Mutating a minibinder against a Bacteroidota FMN reductase-like protein

The target is an NADPH-dependent FMN reductase-like domain-containing protein from Bacteroidota.

Target sequence: MSQPLIILSSNRRNSNTEKFVKELYGDNPYHLINLLDHHIQPYSYGGVYSADDGFNEIVNVMLEHDDITFATPVYWYTMSGLLKTFIDRLTDIVTIDKEKGKQMKGKSISVIAAGSDLTLPEGFEIPFKLTALYFNMVFKGVTYKPFEEK

Starting minibinder: GWSEETKEKIFRAFFFALKEYFQENGAGYTIVIYMTDDTITAEGESSDDDDEITLTAEKKKKQ

The two are predicted to dock like this:
């Protein structure tokens, strides 16, 4: 079994999303990247970013794993804006750095989500499924836990 | 009810069991986990057909 890579995209530390990841995996090993630890600029035409931009570093870690999981809260029926900024930057690996995009082939994408509603919003998984399809990856599914507010 | 540690162990087992079930059937999935002090439920639904499976654990006192 390969060690999963979990890309955590909550907008705050100690979030319910992070708690849910820890609950699901317990002492089972995983590699965690918290997007709050990285500066990721919005996608820019021309592909020029400041030297402290962390997108390529994260992609290089992704290339070393077979199983990639995005862990996100549900904000307004979809992924967090932080995660969406990262997803938009995937444009770079299908335009100016195509070799890395090709190397995604065959990897799995899963999603872990936490939100206040009892059920996952209709269509929540679709952007992840279509992104996986574009990269010739396998979309596995979403695991959701409702968390009570207050 | 169960301790928080016990609840985590139970639903983790449910999570991995449902993932294995859907993977063996070649199906995408949506899994939702519900917890109370005395129950844990994991509801799995296939994204590819009408297949569903629910795992539930309930803590009860002996009669």
């Amino acid at each position: 079994m390969s060690q999963p890579l979990i890309i955590l995209s909550s907008n705050r530390r100690n979030s319910n999303t992070e708690k849910f990841v820890k609950e699901l995996y317990g002492d089972n090993p995983y590699h965690l990247i918290n997007l709050l630890d990285h500066h990721i600029q919005p996608y820019s035409y021309g592909g020029v970013y400041s030297a402290d931009d962390g997108f390529n570093e994260i992609v290089n870690v992704m290339l070393e794993h077979d199983d990639i999981t995005f862990a996100t809260p549900v904000y307004w029926y979809t992924m967090s804006g932080l995660l969406k900024t990262f997803i938009d930057r995937l444009t770079d690996i299908v335009t100016i750095d195509k070799e890395k995009g090709k190397q995604m082939k065959g990897k799995s994408i899963s999603v872990i989500a936490a939100g206040s509603d009892l059920t996952l919003p209709e269509g929540f998984e679709i952007p992840f499924k279509l992104t996986a399809l574009y990269f010739n990856m396998v979309f596995k599914g979403v695991t959701y836990k409702p968390f009570e507010e207050k | 009810g169960w301790s928080e540690e016990t609840k985590e162990k139970i639903f983790r087992a449910f999570f991995f069991a449902l993932k294995e079930y859907f993977q063996e059937n070649g199906a995408g999935y949506t899994i939702v986990i519900y917890m109370t002090d005395d129950t844990i439920t994991a509801e799995g639904e296939s994204s590819d057909d009408d297949d569903e499976i629910t795992l539930t654990a309930e803590k009860k006192k002996k009669q």

Every structure and outcome here comes from computational prediction, and none has been confirmed by experiment.

Does E8→K + A27→K compromise predicted binding relative to the starting design? No, it matches it. On the binder's helix, K8 rests against target E23 as E8 did, without the like-charge pairing, while loop position 27 still only grazes target K140. Relieving that repulsion brings no evident benefit, and neither mutation is kept.

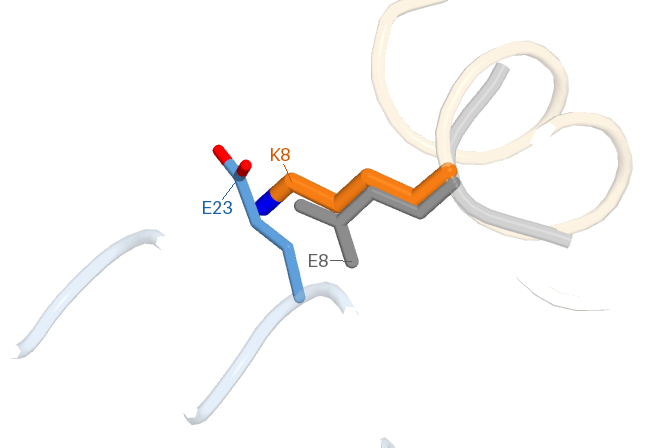
E8→K beside target E23, with the old side chain gray, the new one orange and the target blue. Dashes in these pictures mark polar contacts in a single prediction; the text counts only contacts that most of the models share.

How does I10→V + F15→H fare against the starting design? It is predicted to fare better. Position 10 has no stable target contact before or after. H15 keeps phenylalanine's packing against target L24 and T143 and adds a hydrogen bond to T143, so a smaller, polar ring seems to suit this partly polar spot. Both mutations carry forward.

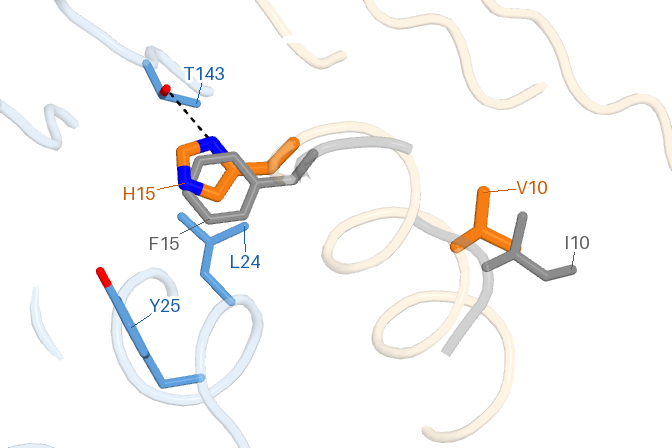
F15→H and I10→V, with target L24, Y25 and T143.

Does predicted binding get worse or better with Y34→E? Worse, most likely. The tyrosine on the binder's strand lies against target P146, whereas glutamate only brushes target L118. Aromatic rings pack well on proline, and losing that contact probably explains the decline. Y34 stays.

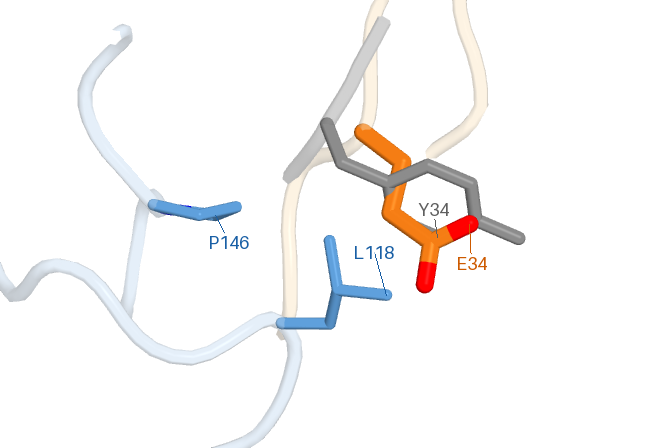
Y34→E near target L118 and P146.

Is it correct to say that H15→F outperforms the best design so far? No, it is predicted to underperform. Phenylalanine touches target L24, Y25 and T143 but cannot make the hydrogen bond to T143. Because binder V10 is still present, this reversal isolates the histidine's value, and H15 stays.

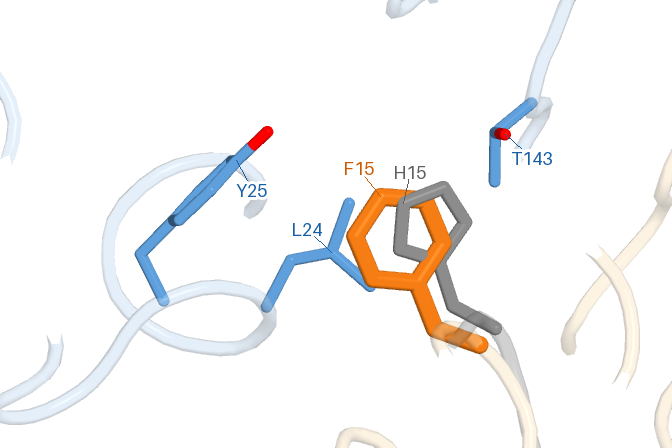
H15→F among target L24, Y25 and T143.

What is the expected outcome of E8→K + V32→Q? Probably diminished binding. Position 8 still contacts target E23. Q32 retains valine's contact with target Y144, reaches target T119 and hydrogen-bonds to the backbone of target L120. Elsewhere the packing shifts, with binder R12 leaving target Y25 and binder I33 leaving target T143. These mixed changes give no clear cause, and the pair is dropped.

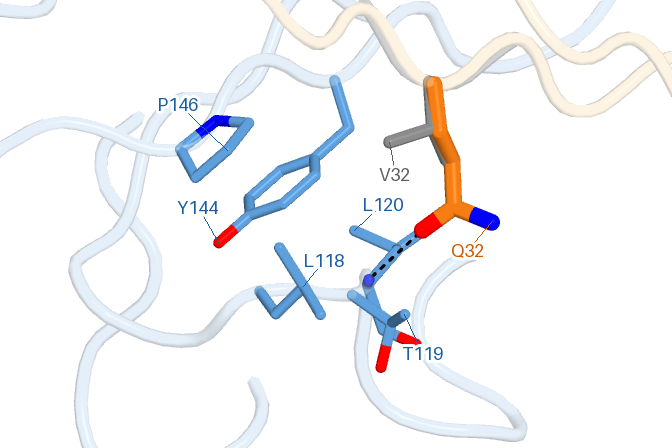
V32→Q with target T119, L120 and Y144.

Does Y29→Q compromise predicted binding? Yes, severely. Binder Y29 pairs backbone to backbone with target K140 and V142 and lies across target K140, G141 and V142. Glutamine still hydrogen-bonds to that strand but loses the packing, which suggests that the broad ring matters. Y29 stays.

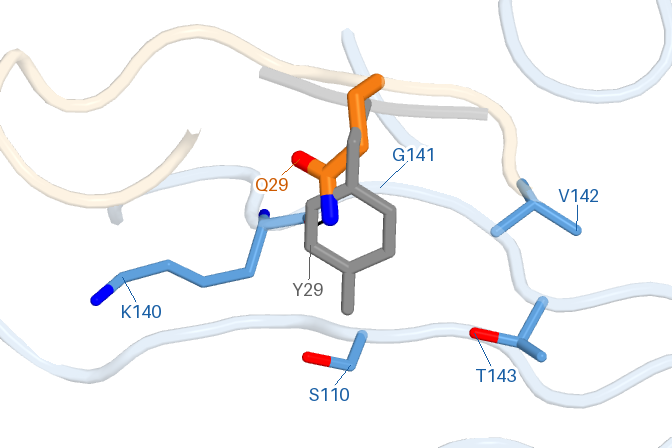
Y29→Q against target K140, G141 and V142.

How, does V32→N fare against the best design so far? Better, by prediction. Asparagine trades valine's contact with target Y144 for one with target T119 and a hydrogen bond to the backbone of target L120. Binder neighbors T30, I33 and Y34 gain contacts too. Glutamine makes the same bond in a losing variant, so asparagine's shorter reach may seat the strand better. N32 is kept.

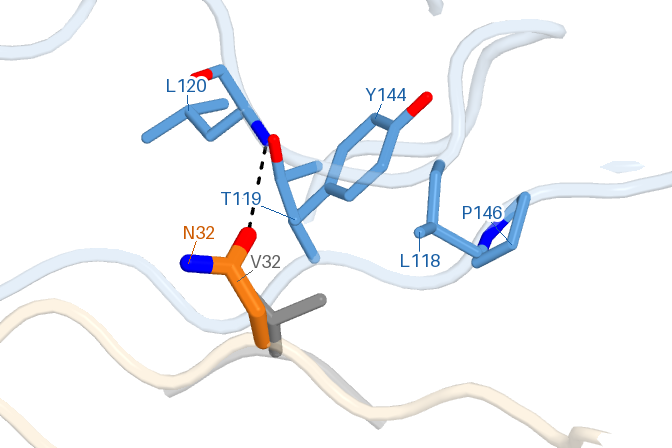
V32→N with target T119, L120 and Y144.

Is modelled binding worse or better with Q23→D + G28→S? Better, most likely. Both old residues merely skim target K140. Now D23 forms a salt bridge with that lysine, S28 rests on target F139, and binder D48 gains a salt bridge to target K129. Charge pairing plausibly helps, though neither mutation can be credited alone. Both carry forward.

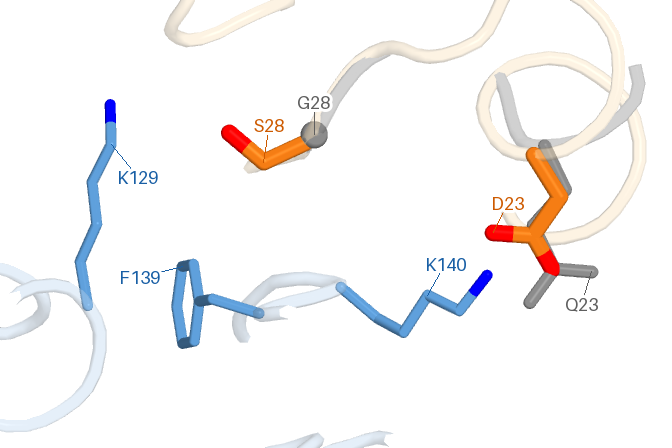
G28→S and Q23→D, with target K129, F139 and K140.

Would H15→Y outperform the best design so far? No, its predicted binding is far worse. Tyrosine still meets target L24 and T143, but despite its hydroxyl it loses the hydrogen bond to T143. The longer side chain probably puts its polar group in an unsuitable place, and H15 remains.

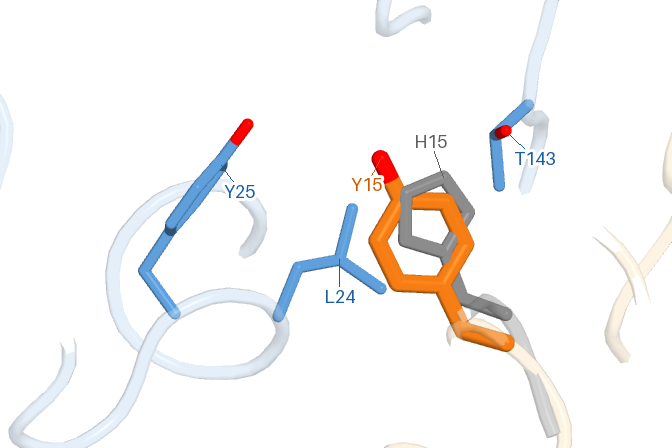
H15→Y among target L24, Y25 and T143.

What should we expect from Y29→I + N32→H? Greatly diminished predicted binding. H32 preserves asparagine's contacts and adds target Y144. I29 keeps the backbone bonds but loses the packing across target K140 to V142. That echoes the glutamine result at position 29, although H32 may share the blame. Neither is kept.

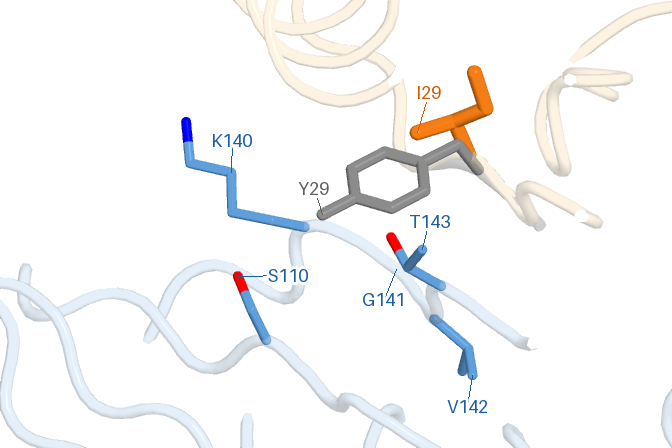
Y29→I against target K140, G141 and V142.

Does H15→Q + Y29→Q compromise modelled binding? Yes, greatly. The variant cannot be placed on the target with confidence, so its contacts are unknown. It removes both the histidine that bonds to target T143 and the tyrosine that covers the target strand, plausibly weakening helix and strand together. It is discarded.

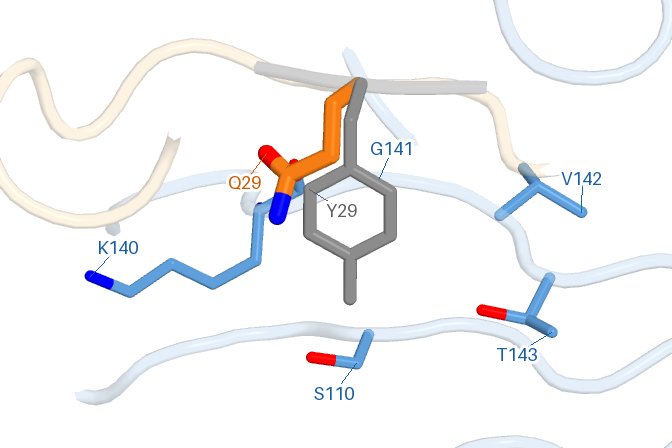
Y29→Q laid onto the earlier design's pose, with target K140, G141 and V142.

How does K19→R + E43→K compare with the best design so far? It is predicted to fare about equally. Binder K19 hardly reaches target S110 and K140, while R19 forms a salt bridge with target D67. Position 43 makes no lasting target contact either way. The new bridge yields no net gain, and the pair is set aside.

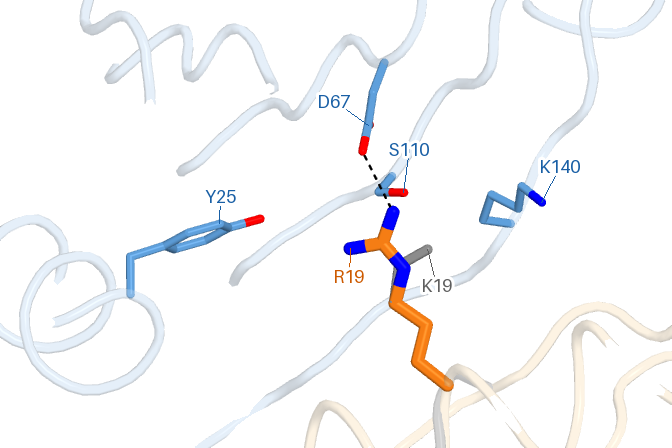
K19→R with target Y25, D67, S110 and K140.

Does predicted binding get worse or better with A13→K + A42→G? Most likely neither. Neither position, one in the helix and one in the second strand, steadily touches the target before or after, which may explain the tolerance despite some lost contacts elsewhere. Both alanines stay.

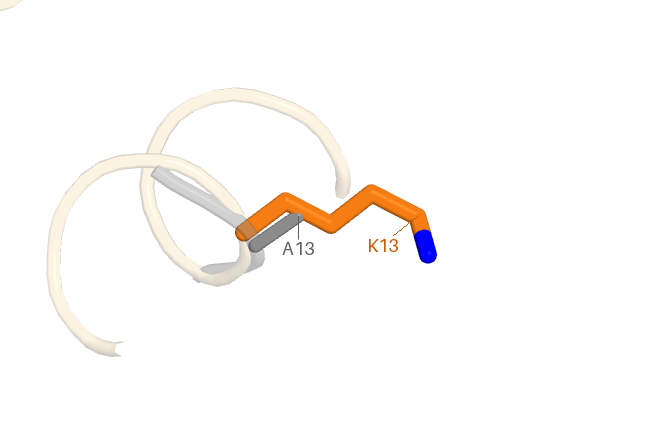
A13→K, with no target residue close enough to be drawn.

Is it fair to say that A27→D + S28→W beats the best design so far? No, it is predicted to underperform. Position 27 still just grazes target K140. Tryptophan extends serine's contact with target F139 to target E125, K129 and K140, but binder D48 loses its salt bridge to K129. Bulk or added charge may unsettle the loop, and both mutations are dropped.

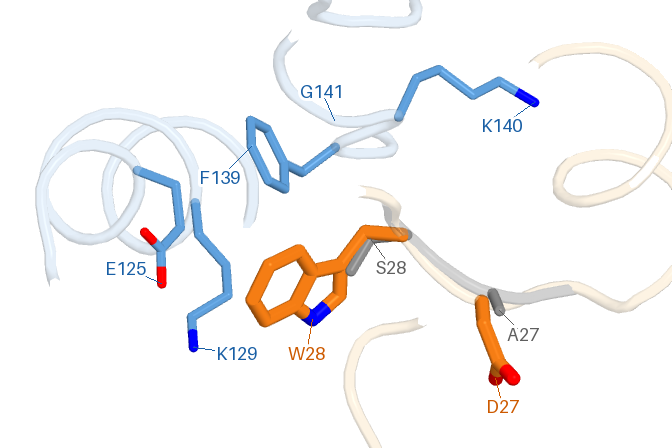
S28→W and A27→D, with target E125, K129, F139 and K140.

What is the expected outcome of G26→D + S28→P? Probably unchanged binding. Position 26 has no settled target contact, and proline rests on target F139 as serine does. Binder D48 loses its bridge here too, so that loss alone is unlikely to explain the previous result. Neither mutation is adopted.

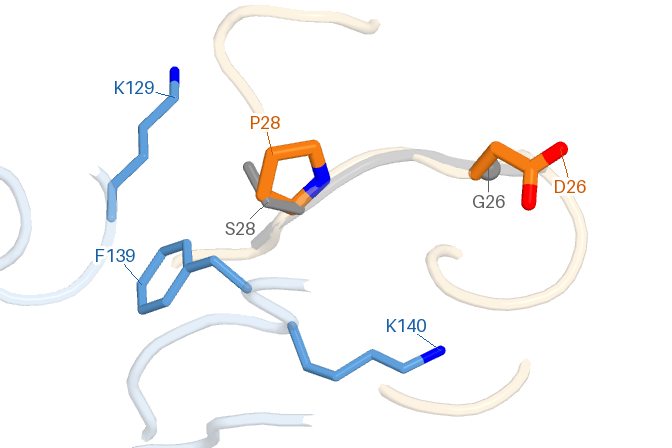
S28→P and G26→D, with target K129, F139 and K140.

Does R12→L + H15→F compromise predicted binding? Yes, by a wide margin, and no reliable placement emerges. Binder R12 hydrogen-bonds to the backbone of target E23 and L24 and lies against target L24 and Y25. Leucine's side chain cannot make those bonds. Since H15→F is harmful alone, the arginine's share is uncertain. The pair is rejected.

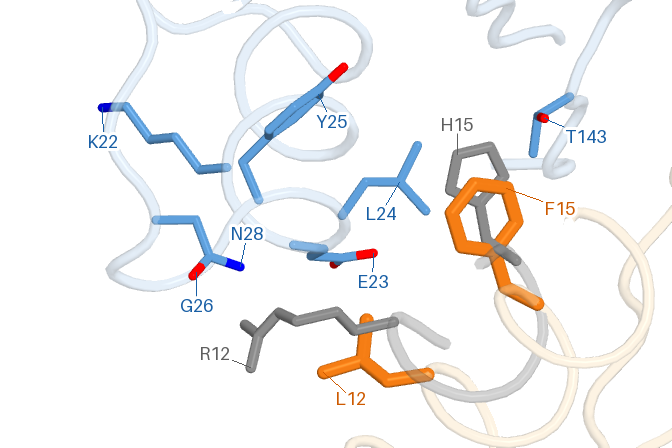
R12→L and H15→F, with target E23, L24, Y25 and T143.

How does K19→R fare on its own? About equally, in the prediction. Here arginine only skims target Y25, D67 and S110, without the salt bridge. Like the lysine, it appears peripheral, and binder K19 stays.

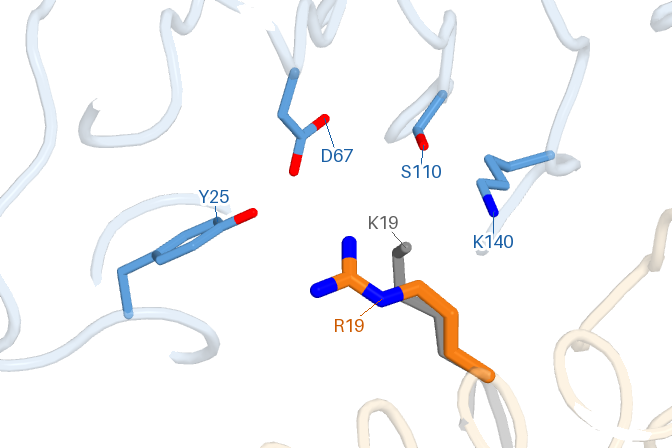
K19→R near target Y25, D67, S110 and K140.

Is computed binding worse or better with R12→D + I33→E? Much worse, most likely, with no trustworthy pose to inspect. Aspartate cannot donate arginine's hydrogen bonds and would bring negative charge near target E23. Glutamate replaces an isoleucine that packs against target T143 and pairs with the backbone of target Y144, so it may bury a charge. Either could be responsible, and neither is kept.

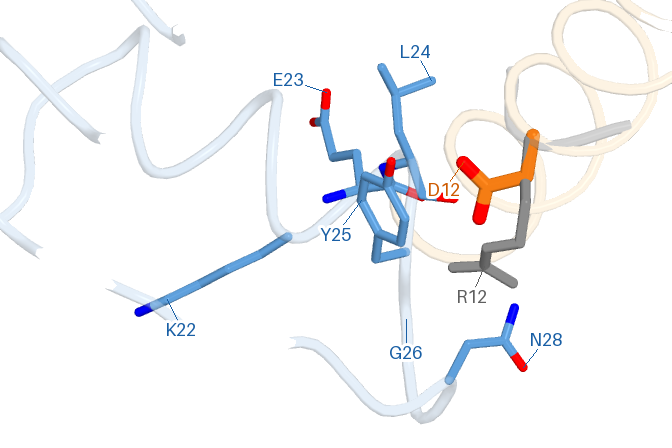
R12→D laid onto the earlier design's pose, with target E23, L24 and Y25.

Is it correct to say that Y29→Q + N32→I outperforms the best design so far? No, it is predicted to fall far short. Q29 keeps the backbone pairing but again loses tyrosine's packing. I32 touches target T119 and Y144 but gives up the hydrogen bond to target L120. Y29→Q alone is enough for a large drop, so isoleucine's part is unclear. Both are dropped.

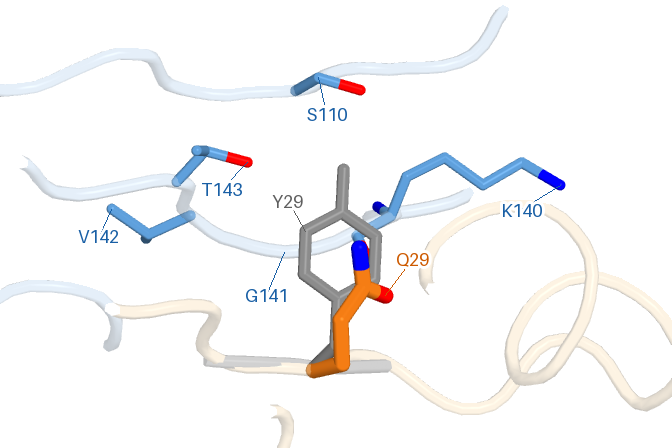
Y29→Q beside target K140, G141 and V142.

The best design overall carries I10→V + F15→H + Q23→D + G28→S + V32→N. It is predicted to bind far better than the start, with a confidently modelled interface.

Final sequence: GWSEETKEKVFRAFHFALKEYFDENGASYTINIYMTDDTITAEGESSDDDDEITLTAEKKKKQ

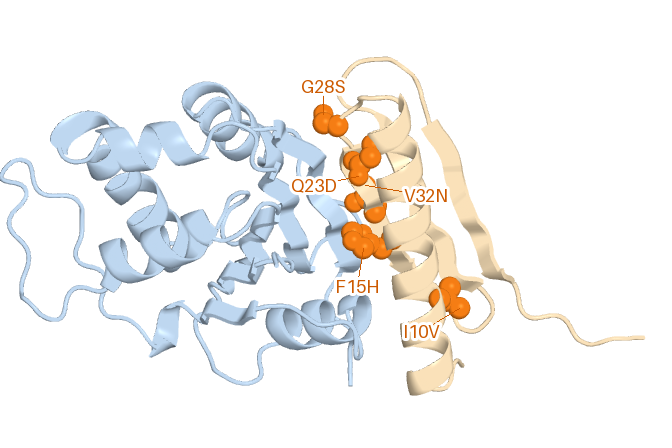
The final complex, with the target pale blue, the binder pale orange and the side chains that differ from the start as orange spheres.

So what does this target want from a binder? The predictions favor a strand whose positions 29, 31 and 33 pair with the backbone of target K140, V142 and Y144. Along it, they favor a tyrosine ring at 29, a short amide at 32 to reach the backbone of target L120, and an aromatic at 34 against target P146. On the binder's helix, they favor histidine at 15 for its hydrogen bond to target T143. With support only from paired mutations, they also favor arginine at 12, aspartate at 23 facing target K140, a compact residue at 28 and a hydrophobic one at 33.

The predictions disfavor glutamine or isoleucine at 29, larger rings at 15 and glutamate at 34, and they warn against putting acids at 12 and 33 together. Extra contacts around positions 19 and 28 do not by themselves promise better modelled binding.